# A nanobody interface on a bacterial MBL fold metallo-hydrolase

An arginine in a loop of the target, a bacterial MBL fold metallo-hydrolase, meets three parts of the starting nanobody at once: the framework, CDR2 and CDR3.

Target sequence: MLIECLPTGMFDSNCYIVYNNNEGIIIDAGVSTEEVMKVLDEKKIKIKYIVLTHVHIDHICHVDELREKTGAEVLVHENDSKKLLDPGLNGSGLYGQRMSFKAADRVLKDGDEISAGGINFEIIHTPGHSSGCICIKAENRLFTGDTLFKMARGRTDLGDGDEEEILFSIRNKLMTLDEKTIVYPGHGPATTIGAEKAYH

Starting nanobody: QVQLVESGGGLVQSGDSLRLSCTASGRLPPDYSMGWYRQAPGKRRELVADIVPGGYTIYADSVKGRFTISRDNTKDTVYLQMNSLKPEDTAVYYCNAGYLFAPPDYWGKGTQVTVSS

Computed backbone of the complex, before any changes:
Amino acid sequence: MLIECLPTGMFDSNCYIVYNNNEGIIIDAGVSTEEVMKVLDEKKIKIKYIVLTHVHIDHICHVDELREKTGAEVLVHENDSKKLLDPGLNGSGLYGQRMSFKAADRVLKDGDEISAGGINFEIIHTPGHSSGCICIKAENRLFTGDTLFKMARGRTDLGDGDEEEILFSIRNKLMTLDEKTIVYPGHGPATTIGAEKAYH
Amino acid sequence: QVQLVESGGGLVQSGDSLRLSCTASGRLPPDYSMGWYRQAPGKRRELVADIVPGGYTIYADSVKGRFTISRDNTKDTVYLQMNSLKPEDTAVYYCNAGYLFAPPDYWGKGTQVTVSS
């Protein structure tokens, strides 16, 4: 399993390309389509899915163009699915941009599994930053979006965020994972579950 | 590196007004939001207000209509005008700066606001 991190998204959001055998997924769509396609072309990666950890503008702003260029299906948790179309719910309205995006091709639920390049990806519903936030687990790697960061957690005071839910998600769904699990957040540097247990 | 410095806190009576200010010691990225959080003893730190670079403002329900956030982008300074103060507004008030949906890159050391009845 190979991972490319593009940390150059809107608001320094991270885009991850996770692949094996020249087939993979993209996690979040905040990095320019040009930069993403350059990596895909150079490494000869075919994208099966674009998986959105949640629907805030900095993680979705290039999703429609990227879907068109790659032919990939866009996946998002069912609780965030409608937010793609609504500038008030996707955060673009807060910046006066009022953007609307096409609906996801498929909705996800807690415990769903998807596969690409022989990699199995498990969906963990981790509400709190938004009602539809997910983490994606593959082997000993965890992509946490804006639920868990290095020495921080997602804010819960915007939209349908909920502090009790994010604390439950982190403590009961993430901190129970193997301590050597490598965490790839939606912003900032990687960490491990073991490193974060002492903080959270 | 950048430091955030708050000022304007103090002891006041219920119904009084205070104005907090917070200035960055260096230049902030142009897309950074600035905001105010507060923490009362024994309570979790909570949002008071945020302001994005385009001037859009976000307020906690508990302060809507009483508090006004504003910023001077030319000085990397944010203000909090606090009117009709109540004893439950007593807290340490922290300034922050960063992208709205990411962890703030900078926090101030805080300024005490105490509202007596």
């Amino acid at each position: 399993m190979l991972i490319e991190c593009l940390p150059t998204g809107m608001f320094d959001s991270n885009c991850y390309i996770v692949y094996n055998n020249n087939e993979g997924i993209i996690i979040d769509a905040g990095v320019s389509t040009e930069e993403v396609m350059k990596v895909l072309d150079e490494k000869k990666i075919k994208i099966k899915y674009i998986v959105l950890t949640h629907v805030h503008i900095d993680h979705i702003c290039h999703v429609d163009e990227l879907r068109e260029k790659t032919g990939a299906e866009v996946l998002v948790h069912e609780n965030d699915s409608k937010k793609l179309l609504d500038p008030g719910l996707n955060g673009s309205g807060l910046y006066g941009q009022r953007m609307s995006f096409k609906a996801a091709d498929r909705v996800l639920k807690d415990g769903d599994e998807i596969s690409a390049g022989g990699i199995n990806f498990e969906i963990i519903h981790t509400p709190g930053h938004s009602s539809g936030c997910i983490c994606i687990k593959a082997e000993n790697r965890l992509f946490t979006g804006d639920t868990l960061f290095k020495m921080a957690r997602g804010r819960t005071d915007l939209g349908d965020g909920d502090e009790e839910e994010i604390l439950f998600s982190i403590r009961n769904k993430l901190m129970t994972l193997d301590e050597k699990t490598i965490v790839y957040p939606g912003h900032g540097p990687a960490t491990t579950i073991g490193a974060e247990k002492a903080y959270h | 590196q950048v430091q955030l410095v708050e000022s304007g806190g103090g002891l006041v009576q219920s119904g009084d007004s205070l104005r907090l200010s917070c200035t960055a010691s260096g230049r902030l990225p142009p897309d950074y939001s600035m905001g105010w959080y507060r923490q009362a003893p024994g309570k979790r730190r909570e949002l008071v207000a945020d302001i994005v670079p385009g001037g859009y403002t976000i307020y906690a329900d508990s302060v809507k209509g009483r508090f006004t956030i504003s910023r001077d982008n030319t000085k990397d300074t944010v203000y909090l005008q606090m009117n009709s103060l109540k004893p439950e507004d007593t807290a340490v008030y922290y300034c922050n700066a960063g992208y709205l949906f990411a962890p703030p890159d900078y926090w101030g050391k805080g300024t005490q606001v105490t509202v007596s009845s």

All structures and outcomes here are computational predictions, and none has been tested experimentally. Residues are numbered sequentially along each chain, without an antibody numbering scheme. Mutations are always in the binder, and each design is made from the template, meaning the best design so far.

The arginine, target Arg155, forms a salt bridge with binder Asp50 and hydrogen bonds with binder Tyr37 and the Leu100 backbone.

## CDR3 and CDR2 at the interface

The first design combines p.Phe101Thr, p.Ala102Val and p.Pro103Tyr in CDR3 and is predicted to be strongly deleterious. In the template, Phe101 lies against target Phe11, His56, Asp58 and Leu158, Ala102 meets target His187, and Pro103 rests on target Phe149 and Ala152. The mutant cannot be placed reliably, so the lost ring is only one possible cause.

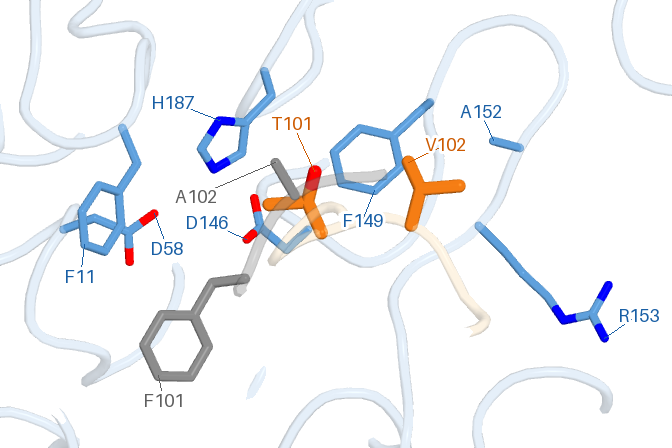
Binder p.Phe101Thr and p.Ala102Val near target Phe11, Asp58, Phe149 and His187, with old side chains gray, new ones orange and target residues blue. These views use one predicted model apiece and draw its polar contacts as dashes; some don't hold up in repeat predictions, and the text doesn't count them.

With p.Pro53Val and p.Tyr56Leu in CDR2 and p.Phe101Tyr in CDR3, computed binding falls sharply. Position 53 loses a marginal contact with target Tyr95, Leu56 still meets target Leu94, and Tyr101 keeps the phenylalanine's partners. Burying the added hydroxyl may be costly, but the contacts do not explain so large a drop.

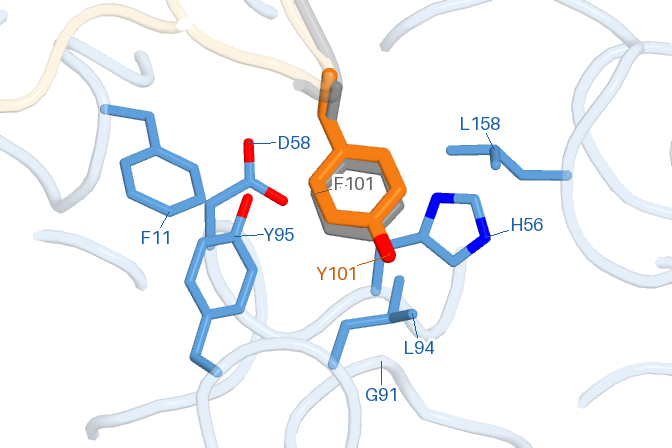
Binder p.Phe101Tyr among target Phe11, His56, Asp58 and Leu158.

The combination of p.Val52Thr, p.Tyr56Gly and p.Ala102Leu outperforms the template in silico. Thr52 keeps valine's contact with target Tyr95 and also lies against target Leu94, hydrogen bonding to its backbone. Gly56 only grazes that leucine. In CDR3, Leu102 spans target His187 and Phe149, while Pro103 gives up its packing. The new hydrogen bond and the longer nonpolar side chain are both plausible contributors, though neither is isolated. This design becomes the template.

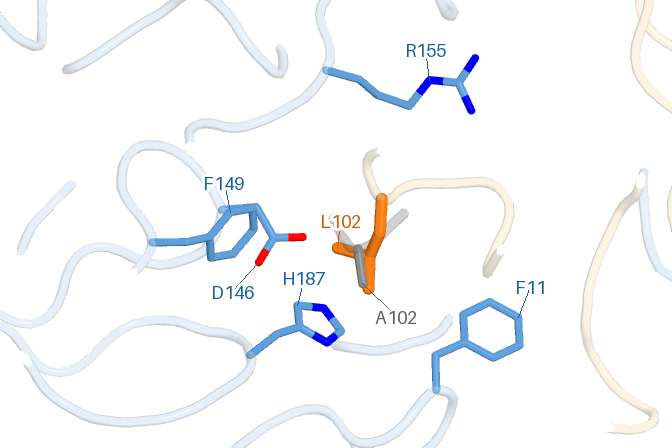
Binder p.Ala102Leu beside target Phe149 and His187.

On its own, p.Gly54Val in CDR2 is predicted to be beneficial. Glycine has no stable partner, whereas valine sits against target Tyr95. Covering more of that ring with a nonpolar group probably outweighs the loss of a contact between binder Leu100 and target Leu94. Val54 joins the template.

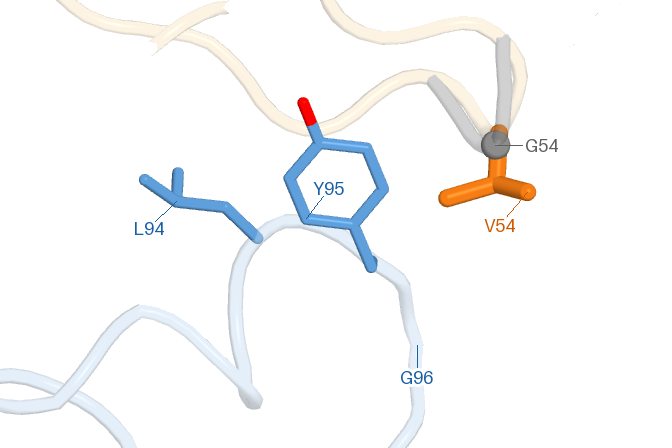
Binder p.Gly54Val near target Leu94, Tyr95 and Gly96.

## The periphery and the surface around target Tyr95

In CDR1, p.Pro30Ser is predicted to be neutral and is not kept. Neither residue engages the target steadily. Neighbouring Asp31 loses its contact with target Phe11 at no evident cost.

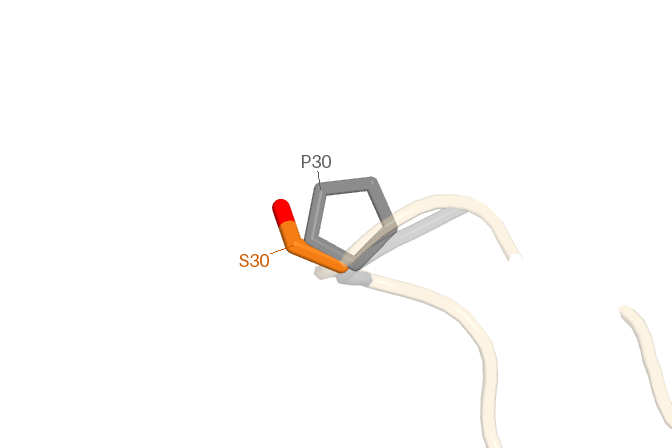
Binder p.Pro30Ser, with no target residue close enough to draw.

Computed binding is next compared for p.Ser33Asp, p.Ile58Leu and p.Leu100Phe, one in each CDR, and it goes down. Asp33 preserves the hydrogen bond to target Tyr95, and Phe100 adds target Leu94 to that position's partners. However, Leu58 only brushes target Leu158, where isoleucine sits against both Leu94 and Leu158. Binder Leu102 gains a backbone hydrogen bond to target Arg155, but Asp50 loses its salt bridge to it, and binder Leu47 leaves target Asp157. These losses may outweigh the gains.

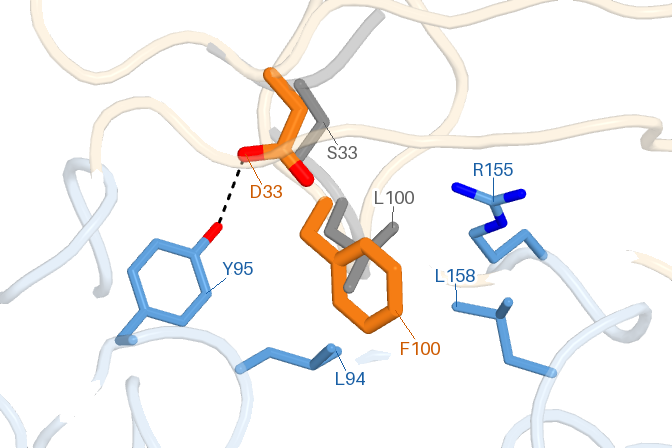
Binder p.Leu100Phe and p.Ser33Asp with target Leu94, Tyr95, Arg155 and Leu158.

The CDR3 mutation p.Asp105Ala leaves computed binding about level, and the template stands. Position 105 has no lasting target contact in either form. The salt bridge from framework Arg44 to target Glu163 disappears, which suggests that it contributes little.

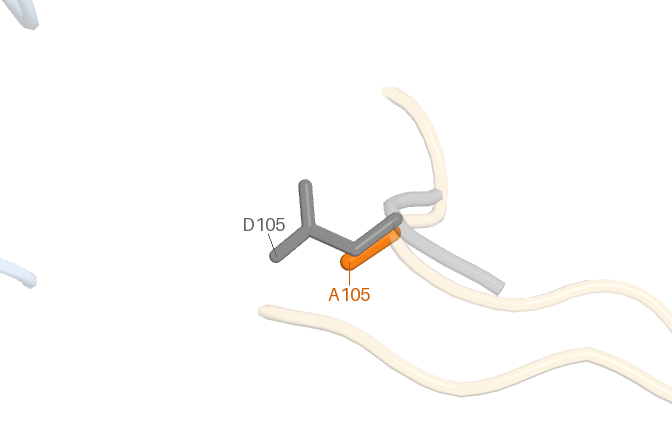
Binder p.Asp105Ala, with no target residue within drawing range.

## Around target Leu158, His56 and His187

A design carrying p.Gly56Phe, p.Leu100Arg and p.Leu102Gln underperforms by a wide margin in silico. No dependable binding geometry emerges. In the template, Leu100 lies on target Tyr95 and Leu158, and Leu102 on target Phe149 and His187. Charged or polar replacements may suit these surfaces poorly, although the new bulk at binder position 56 could also matter.

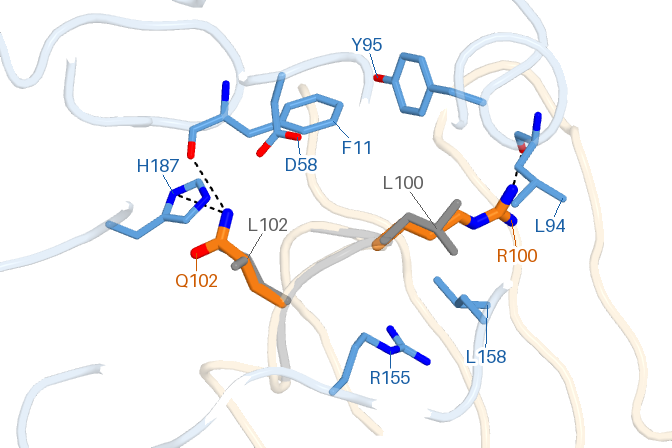
Binder p.Leu102Gln and p.Leu100Arg near target Tyr95, Arg155, Leu158 and His187.

Together, p.Ile58Leu, p.Phe101Leu and p.Pro103Tyr are predicted to be deleterious. Leu58 loses target Leu94. Leu101 keeps target His56 but trades Gly91 and Leu158 for Phe11, and binder Leu100 shifts from target Leu158 to Leu94. Tyr103 gains packing against target Arg155 and a hydrogen bond to the Thr156 backbone. As in the earlier Leu58 design, binder Asp50 and Leu47 lose target Arg155 and Asp157, hinting that the branching at position 58 affects how the nanobody sits.

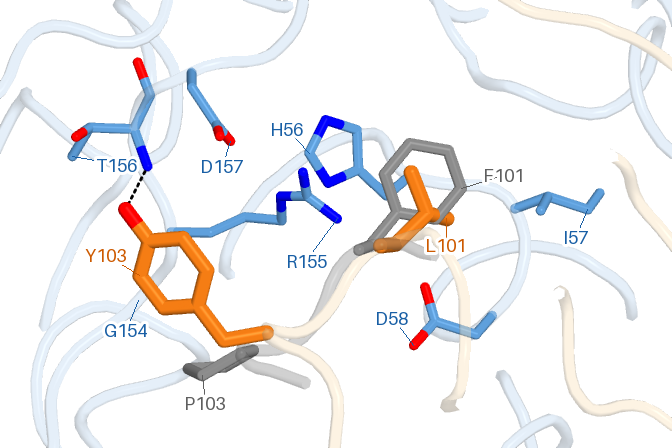
Binder p.Phe101Leu and p.Pro103Tyr with target His56, Arg155 and Thr156.

Combining p.Ser33Thr, p.Ile58Val and p.Tyr99Ser lowers computed binding. Thr33 and Val58 keep their predecessors' partners. In CDR3, Ser99 still touches target Phe11 but loses tyrosine's packing and hydrogen bond with target Asp12. Its shorter reach is a likely cause, though it is not tested alone.

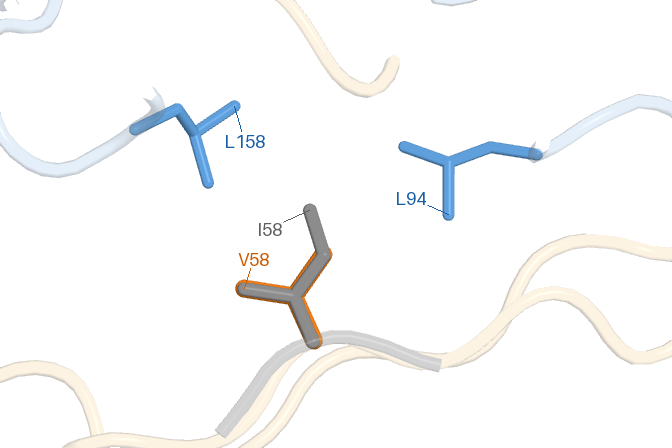
Binder p.Ile58Val beside target Leu94 and Leu158.

The set p.Val54Tyr, p.Phe101Tyr and p.Leu102Ser is predicted to be highly deleterious. Tyr54 still rests on target Tyr95, and Tyr101 keeps target His56 and Leu158 but loses Gly91. Ser102 leaves target Phe149 and only skims His187 and Arg155. A small polar residue probably cannot replace leucine's packing, and Tyr101 may add to the cost.

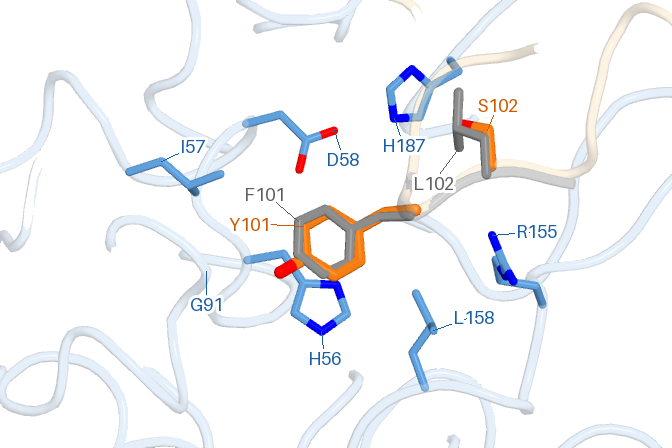
Binder p.Phe101Tyr and p.Leu102Ser near target His56, Gly91, Leu158 and His187.

## Around target Phe11 and Phe149

With p.Asp31Tyr, p.Leu102Ser and p.Pro103Ala, computed binding goes down steeply. Tyr31 retains the CDR1 contact with target Phe11, and Ala103 loses only glancing contacts. Ser102 hydrogen bonds to target His187 but no longer packs against it or Phe149, so the polar bond seems a poor substitute for nonpolar coverage.

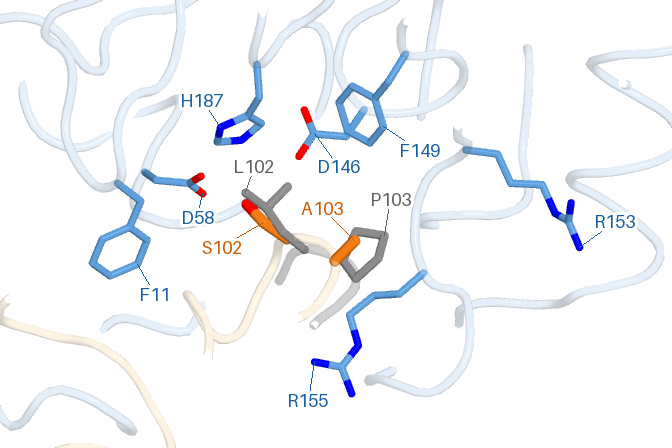
Binder p.Leu102Ser and p.Pro103Ala with target Phe149, Arg153, Arg155 and His187.

The CDR3 design with p.Tyr99Met, p.Phe101Thr and p.Leu102Gln greatly underperforms in silico. Thr101 forms a hydrogen bond to target Asp58, and Gln102 bonds to target His187 and the Phe11 backbone. In exchange, the three positions lose target Asp12, His56, Gly91, Leu158 and Phe149. Polar groups must shed water to pair up, so the new bonds may not repay the lost packing.

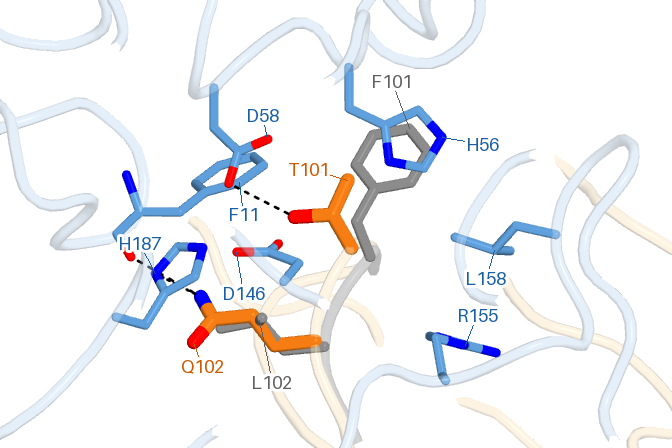
Binder p.Phe101Thr and p.Leu102Gln among target Phe11, His56, Asp58 and His187.

Introducing p.Thr52Leu, p.Tyr99Val and p.Leu102Thr is predicted to be severely deleterious. The complex is too uncertain for new contacts to be read. The mutations remove hydroxyls from two residues that hydrogen bond to target Leu94 and Asp12, and shorten the side chain facing target Phe149. Any of these could contribute.

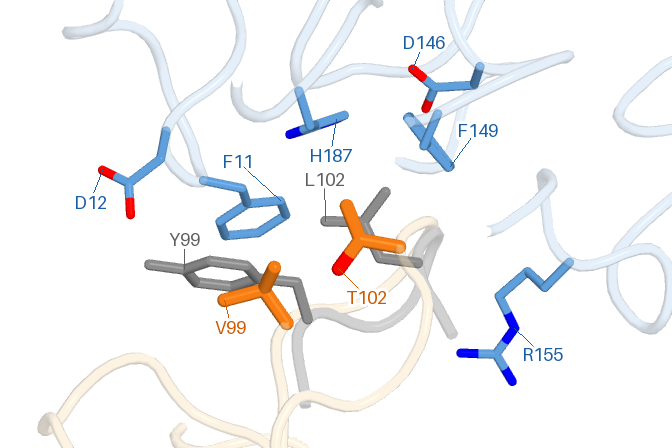
Binder p.Leu102Thr and p.Tyr99Val near target Phe11, Asp12, Phe149 and His187.

The CDR1 mutation p.Pro29Asn performs on a par with the template in silico and is not adopted. Neither side chain has a steady target partner. Binder Asp31 and Arg44 lose target Phe11 and Glu163, again with little consequence.

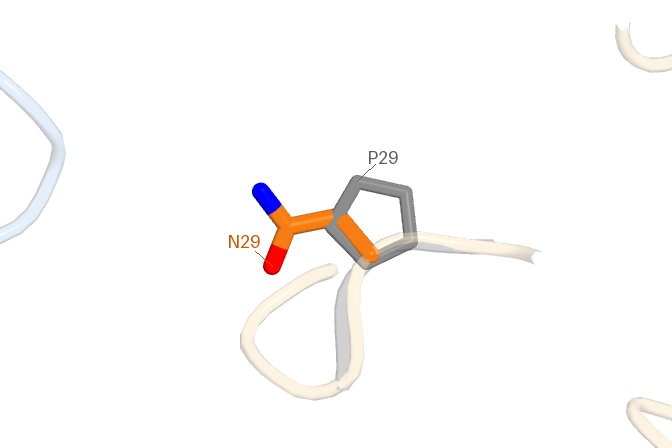
Binder p.Pro29Asn, with no target residue near enough to show.

## What the target wants from a binder

The best design carries p.Val52Thr, p.Gly54Val, p.Tyr56Gly and p.Ala102Leu. It far outperforms the starting nanobody in silico, and its interface is predicted with confidence.

Best design: QVQLVESGGGLVQSGDSLRLSCTASGRLPPDYSMGWYRQAPGKRRELVADITPVGGTIYADSVKGRFTISRDNTKDTVYLQMNSLKPEDTAVYYCNAGYLFLPPDYWGKGTQVTVSS

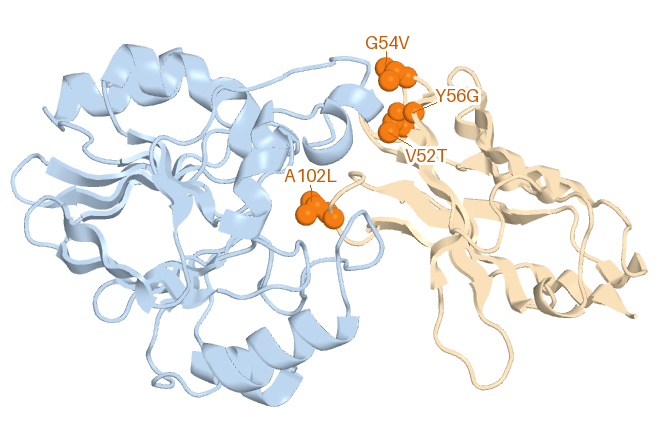
The whole final complex, with the target pale blue, the binder pale orange and side chains that differ from the start as orange spheres.

The predictions favor aromatic and nonpolar side chains in CDR3: Tyr99 against target Phe11 and Asp12, Leu100 against Tyr95 and Leu158, Phe101 against His56, Gly91 and Leu158, and Leu102 across Phe149 and His187. In CDR2, they favor beta-branched Thr52, Val54 and Ile58 around target Leu94 and Tyr95, with Thr52 adding a hydrogen bond. Only Val54 shows a predicted benefit in isolation. Binder Tyr37, Asp50 and the Leu100 backbone supply polar partners for target Arg155.

The predictions disfavor designs that put polar residues at binder position 102 or replace Ile58, Tyr99, Leu100 or Phe101, even when new hydrogen bonds form, although this evidence comes entirely from combined mutations. Binder positions 29, 30 and 105 tolerate the changes tried, and the contacts made by binder Asp31 and Arg44 appear dispensable.